# Changes to a minibinder against TsaE

The target was the bacterial tRNA threonylcarbamoyladenosine biosynthesis protein TsaE.

Target sequence: MRKEEFISHNQAQTEDIGARLAQALTGGEVLALYGGLGAGKTAFTRGLARGLGIARPVTSPTFTLLHQYKGHLALNHFDVYRLSSVEEAEDIGIDEIMQADGVTVIEWPERVEELLDDKTIVVKIEGSGDEPRVLTVLWP

Starting binder sequence: QDEEEFVFRLIRMRPLSEDRFRLVLMQSDDEDGDEISIALFNFEREGDRFFARFVDDDGDRYVVELISIEGDRVRVRIRKEQ

All structures and outcomes here were computed rather than measured, so real binding may differ.

## F6Y

F6Y left predicted binding essentially unchanged. The phenylalanine on the binder's first strand rested against target F63, and tyrosine did the same. The ring contact survived and the hydroxyl apparently added nothing, so the working design kept F6.

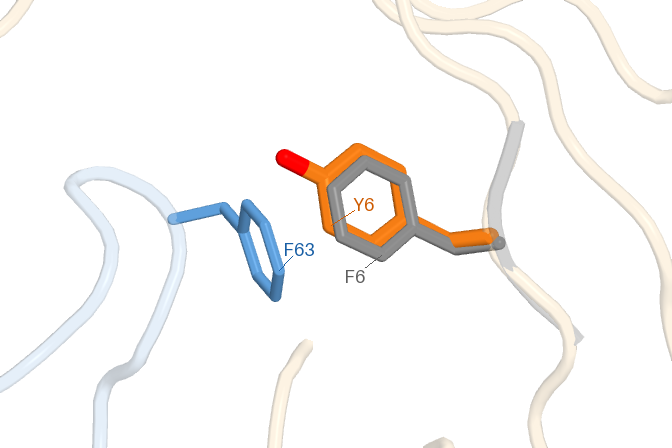
F6Y beside target F63, with the old side chain gray, the new one orange and the target blue. Here and below, any dashes link polar atoms that lie close in one sampled model; some don't hold up in repeat predictions, and the text doesn't count them.

## L40K

With L40K, predicted binding was far weaker. On binder strand 3, L40 had lain against target E88 and I92 and made a backbone hydrogen bond to target R82. Lysine kept the first two contacts, reached target L65 and formed a salt bridge with E88. However, the R82 bond disappeared, as did a salt bridge from binder R12 to target D91.

The new ion pair probably could not repay the cost of putting a charge among hydrophobic side chains. L40 stayed.

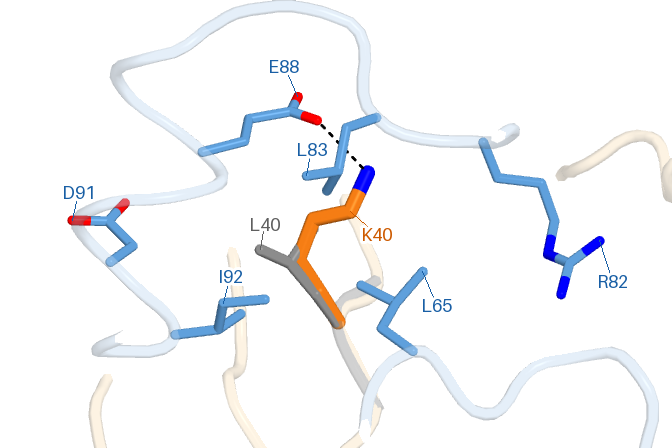
L40K among target L65, R82, L83, E88, D91 and I92.

## R22N/D57P

R22N/D57P was computed to be neutral. On binder strand 2, asparagine replaced arginine's salt bridges to target E87, E88 and D91 with a hydrogen bond to D91. At loop position 57, proline removed a negative charge near target D79, kept contact with target Y81 and exchanged target L37 for W108. Binder D30 also gained a salt bridge to target R56. Gains and losses may have cancelled, and neither change was kept.

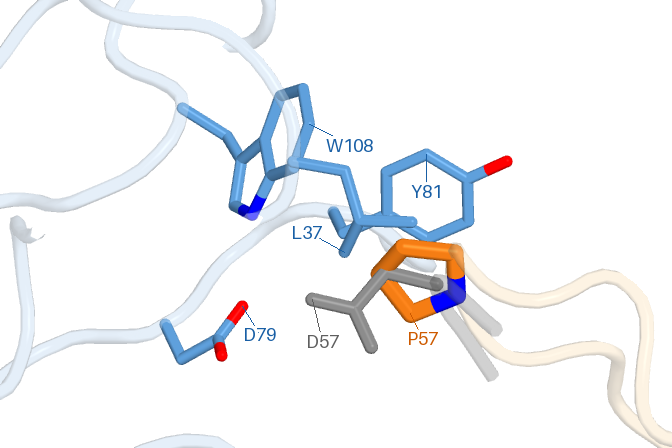
D57P near target L37, D79, Y81 and W108.

## R12F/R14P

The modelled interface deteriorated with R12F/R14P. Both arginines on binder strand 1 had formed salt bridges to target D91, and R14 also paired with target E87. F12 still touched D91, P14 hardly reached it, and binder R22 lost its bridge to E87.

Removing positive charge opposite this acidic helix was a plausible cause, although proline can also disturb a strand. The changes were not separated, and both were dropped.

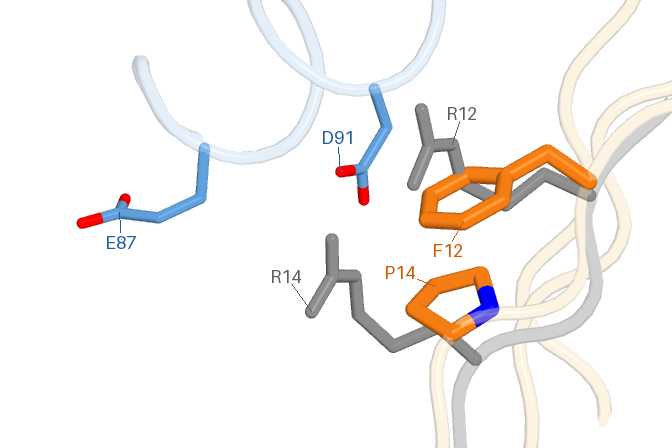
R12F/R14P opposite target E87 and D91.

## D34G/Y62D

D34G/Y62D made little difference to predicted binding. Binder loop residue D34 had leaned on target K70 and shared a backbone hydrogen bond with it, whereas glycine only grazed target Q68 and K70. On binder strand 5, tyrosine and aspartate alike scarcely reached target T62. The loop bond appeared dispensable, and the working design stayed as it was.

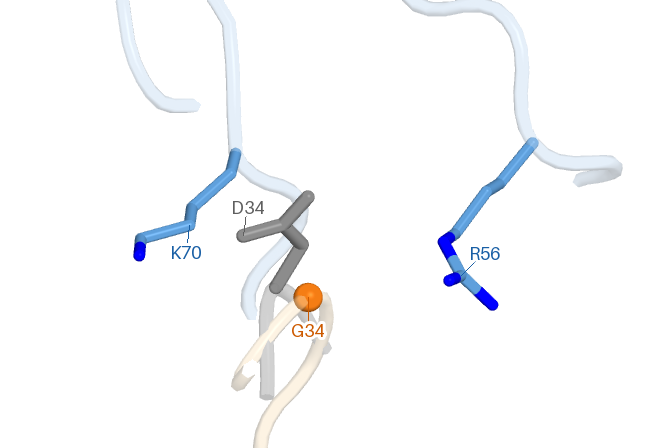
D34G near target R56 and K70.

## I38T

Predicted binding was stronger with I38T. Like isoleucine, threonine on binder strand 3 made backbone hydrogen bonds with target L65 and L66 and sat against target L66 and I92. Binder A39 gained contact with target T64, while binder R12 lost its salt bridge to target D91.

Threonine keeps the beta branching that suits a strand while being smaller and more polar, but the contacts did not clearly explain the gain. T38 entered the working design.

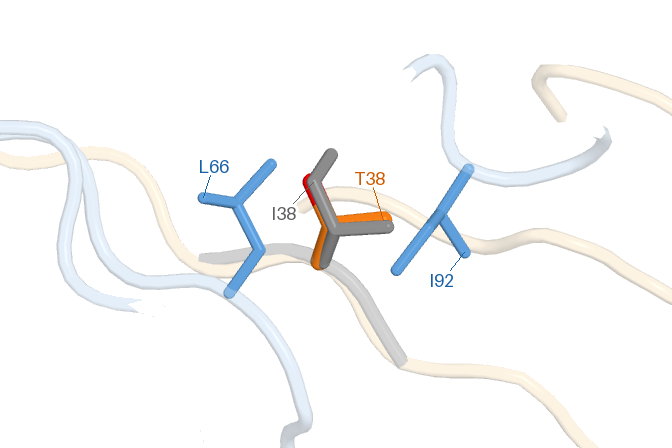
I38T against target L66 and I92.

## R22L/D32Q

The modelled interface held level under R22L/D32Q. Leucine gave up the salt bridges to the target's acidic helix and touched only D91, while binder loop position 32 had no lasting target contact before or after. Binder R12 regained its bridge to target D91, perhaps compensating, although binder T38 lost contact with target I92. Neither change was carried forward.

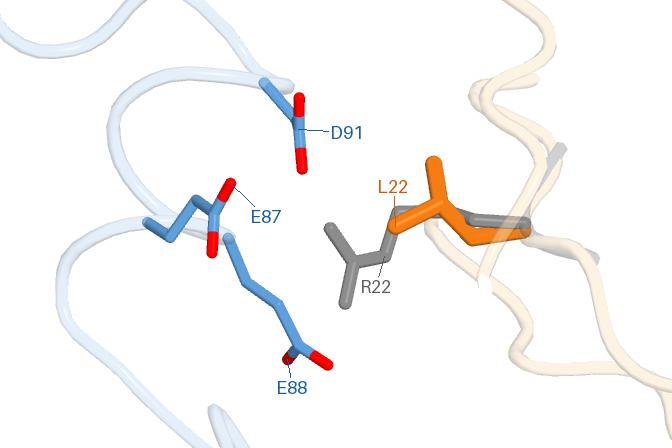
R22L facing target E87, E88 and D91.

## D29H/D57M

D29H/D57M was computed to be favorable. Binder loop position 29 only brushed target H67 in either form. At 57, methionine kept the contacts with target L37 and Y81, added W108 and removed the charge near D79. Binder I36 settled against target Q68, binder S37 traded its hydrogen bond to target H67 for simple contact, and binder A39 lost touch with target T64.

A flexible, nonpolar side chain plausibly suited the aromatic patch, but this step could not assign the credit to either change. Both joined the working design.

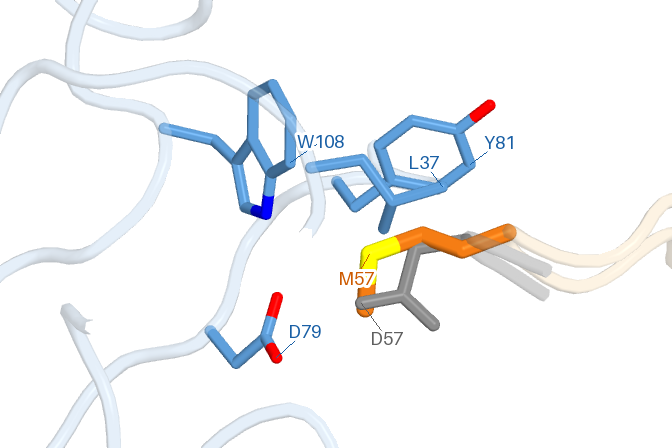
D57M among target L37, D79, Y81 and W108.

## V55E/M57E

After V55E/M57E, predicted binding was about the same. Position 55 on binder strand 4 remained at the fringe of target Y81 and R82. E57 kept methionine's contacts and hydrogen-bonded to target W108, which may have offset bringing a negative charge back near target D79. The pair was not adopted.

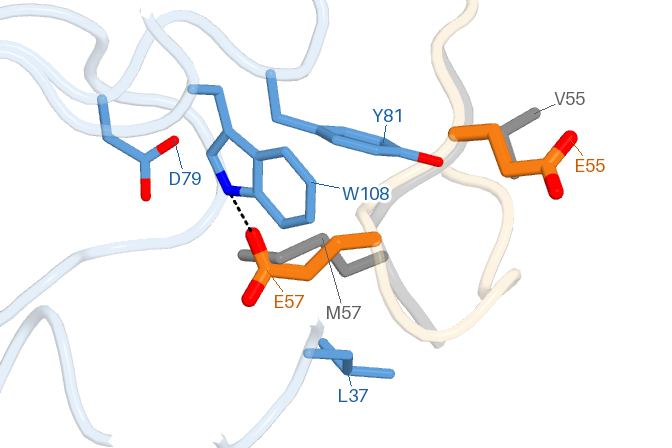
V55E/M57E with target L37, D79, Y81 and W108.

## R12H/V55D

R12H/V55D had no appreciable computed effect. Histidine still touched target D91 but lacked arginine's hydrogen bond to its backbone, and D55 only skimmed target R82. Arginine thus seemed replaceable at binder position 12, at least with R14 and R22 present. The working design was unchanged.

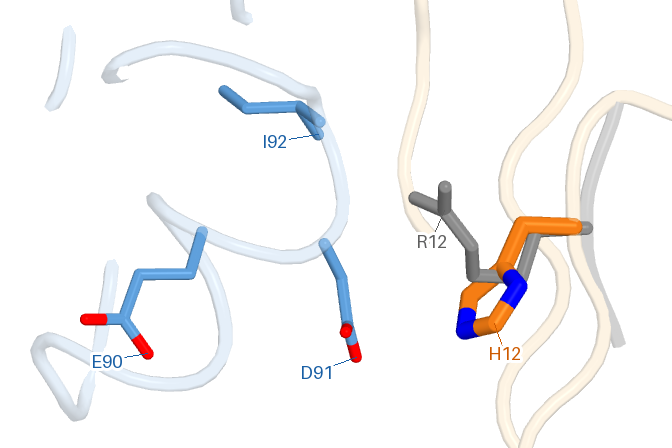
R12H beside target E90, D91 and I92.

## E35N

Predicted binding hardly moved with E35N. The glutamate on binder strand 3 had stretched across target V58, H67 and Y69, while the shorter asparagine reached only Y69. Binder S37 also lost contact with target T64. These contacts apparently contributed little, and E35 was retained.

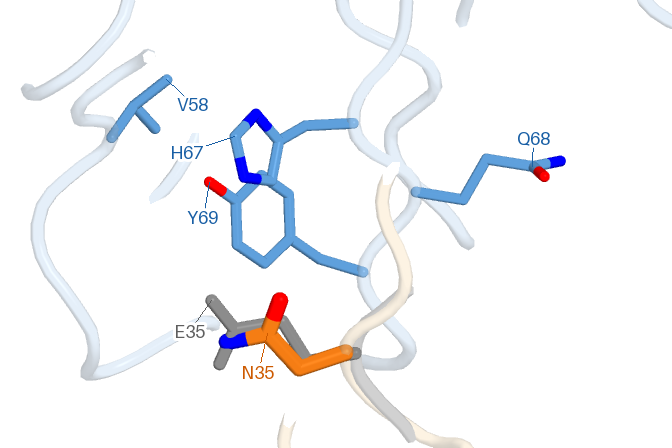
E35N near target V58, H67, Q68 and Y69.

## M57E

On its own, M57E was computed to be neutral. Glutamate again lay against target L37, Y81 and W108, hydrogen-bonding to W108 despite the nearby D79. Binder D30 gained a salt bridge to target R56.

Since an acid did as well as methionine here, charge removal alone was an unlikely explanation for the gain from D29H/D57M. M57 stayed.

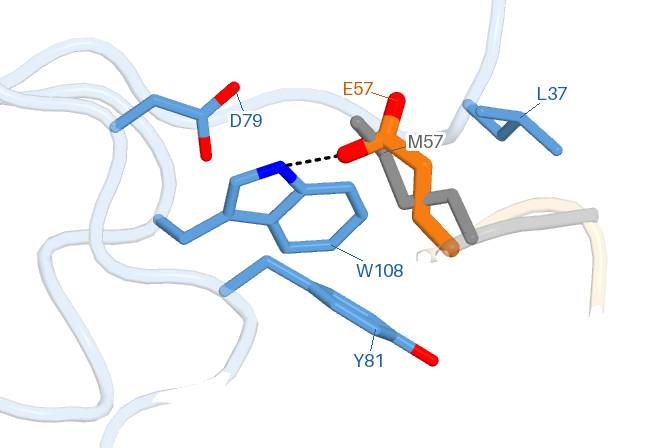
M57E among target L37, D79, Y81 and W108.

## I36T

I36T neither improved nor worsened the modelled interface. Threonine on binder strand 3 preserved the backbone hydrogen bond with target Q68 but lost isoleucine's close fit against it. Strand pairing probably mattered more here than side-chain bulk. The working design kept I36.

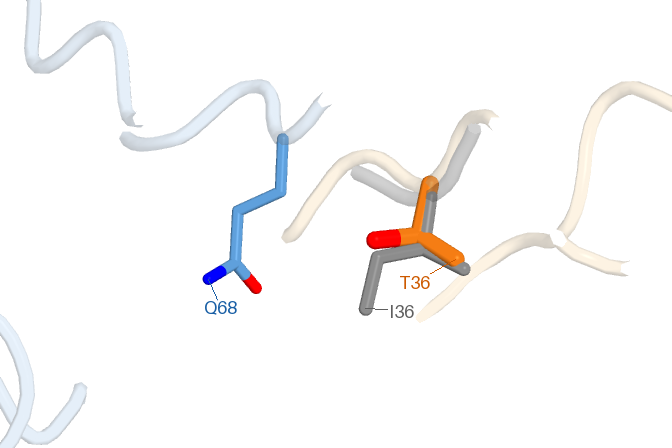
I36T next to target Q68.

## R22F/E35I

Predicted binding was weaker with R22F/E35I. Phenylalanine lost the salt bridges to target E87, E88 and D91, merely resting on D91. Isoleucine kept contact with target V58 and Y69 but not H67. Binder H29 gained contact with target V58, and binder S37 lost target T64.

Other replacements had removed R22's bridges without a net penalty, so that loss alone was a poor explanation. The bulky ring or the branched side chain at 35 may have fitted badly. Both were discarded.

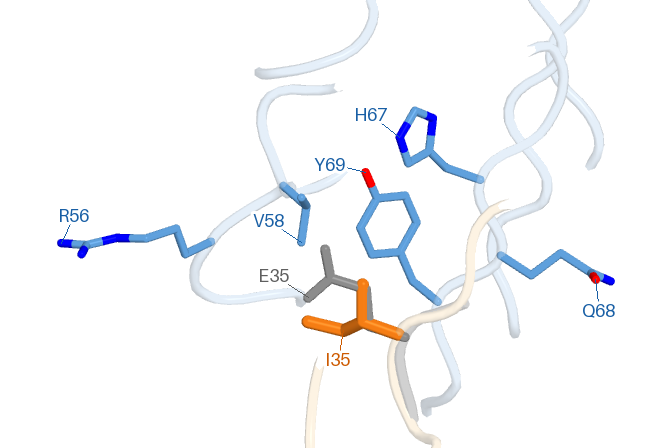
E35I near target R56, V58, H67, Q68 and Y69.

## R22D/M57A

R22D/M57A left predicted binding roughly where it was. Aspartate replaced the salt bridges with a like charge near target E88 and D91, and alanine kept target Y81 and W108 but lost L37. Binder R14 and F54 also lost close contact with target D91 and T62, respectively. The contacts did not explain why this was tolerated, and neither change was kept.

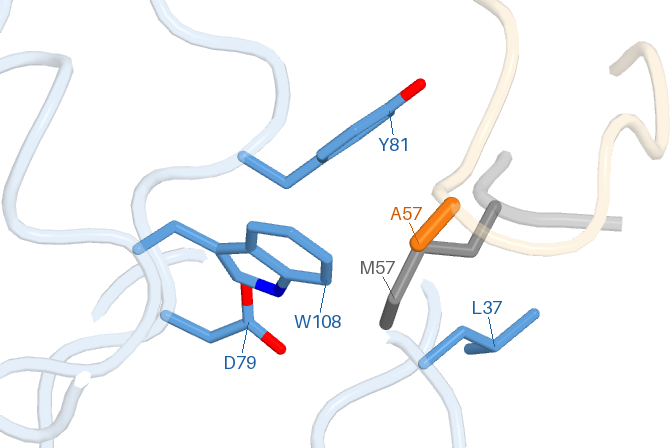
M57A with target L37, D79, Y81 and W108.

## F8H

The computed effect of F8H was negligible. F8 on binder strand 1 had touched target F63, whereas histidine found no consistent partner. The other binder residues around F63 may have sufficed, or a new salt bridge from binder D30 to target R56 may have compensated. F8 remained.

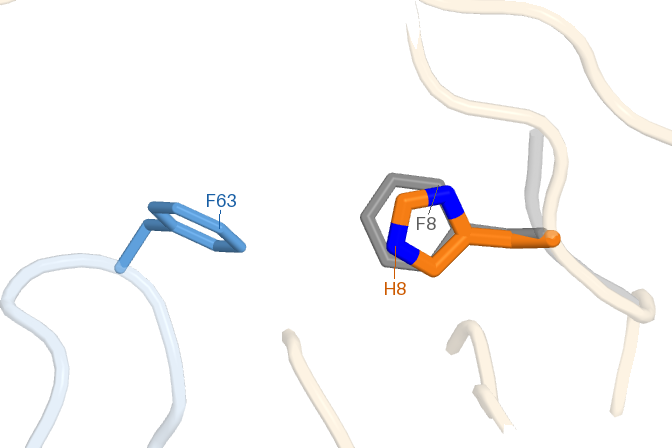
F8H beside target F63.

## D56I/M57L

With D56I/M57L, the modelled interface was about as good as before. On binder strand 4, isoleucine turned a glancing approach to target T62 into full contact, while binder F54 lost its own contact there. Leucine covered target L37, Y81 and W108 as methionine had, and binder A39 regained target T64. This looked like an even exchange and was not adopted.

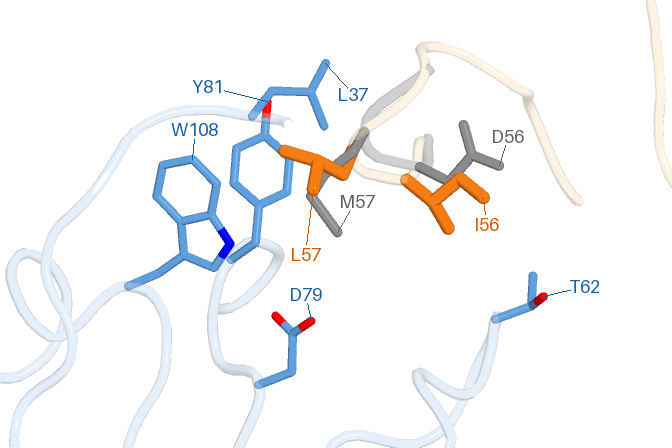
D56I/M57L with target L37, T62, D79, Y81 and W108.

## I38T/D29H/D57M and what the predictions favored

The best design overall carried I38T/D29H/D57M. Its predicted binding was stronger than that of the starting design, and its interface was modelled with confidence.

Final binder sequence: QDEEEFVFRLIRMRPLSEDRFRLVLMQSHDEDGDEISTALFNFEREGDRFFARFVDMDGDRYVVELISIEGDRVRVRIRKEQ

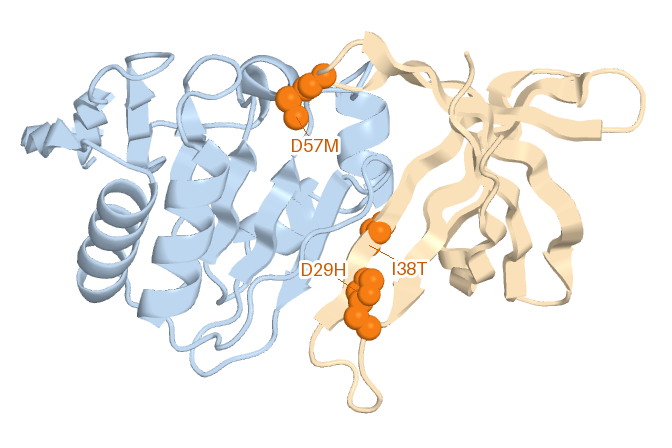
The final complex, with the target pale blue, the binder pale orange and the I38T/D29H/D57M side chains as orange spheres.

The predictions favored a binder strand paired with the target's, through backbone bonds from binder 36 and 38 to target Q68, L65 and L66. Threonine did better than isoleucine at 38, and either served at 36. Binder F6, F8, A39, F41, F54 and I78 formed a hydrophobic cluster around target F63, with tyrosine tolerated at 6 and histidine at 8. Nonpolar V24 and L40 on the binder covered target I92.

Binder arginines 12, 14 and 22 complemented the target's acidic helix, although 12 and 22 each accepted some replacements. Binder position 57 met target Y81 and W108, and with H29 present, designs carrying methionine, glutamate, leucine or alanine there fared alike.

The predictions argued most strongly against lysine in place of binder L40, even with the salt bridge it offered. They also disfavored the combinations R12F/R14P and R22F/E35I, both of which replaced charged interface residues with nonpolar ones.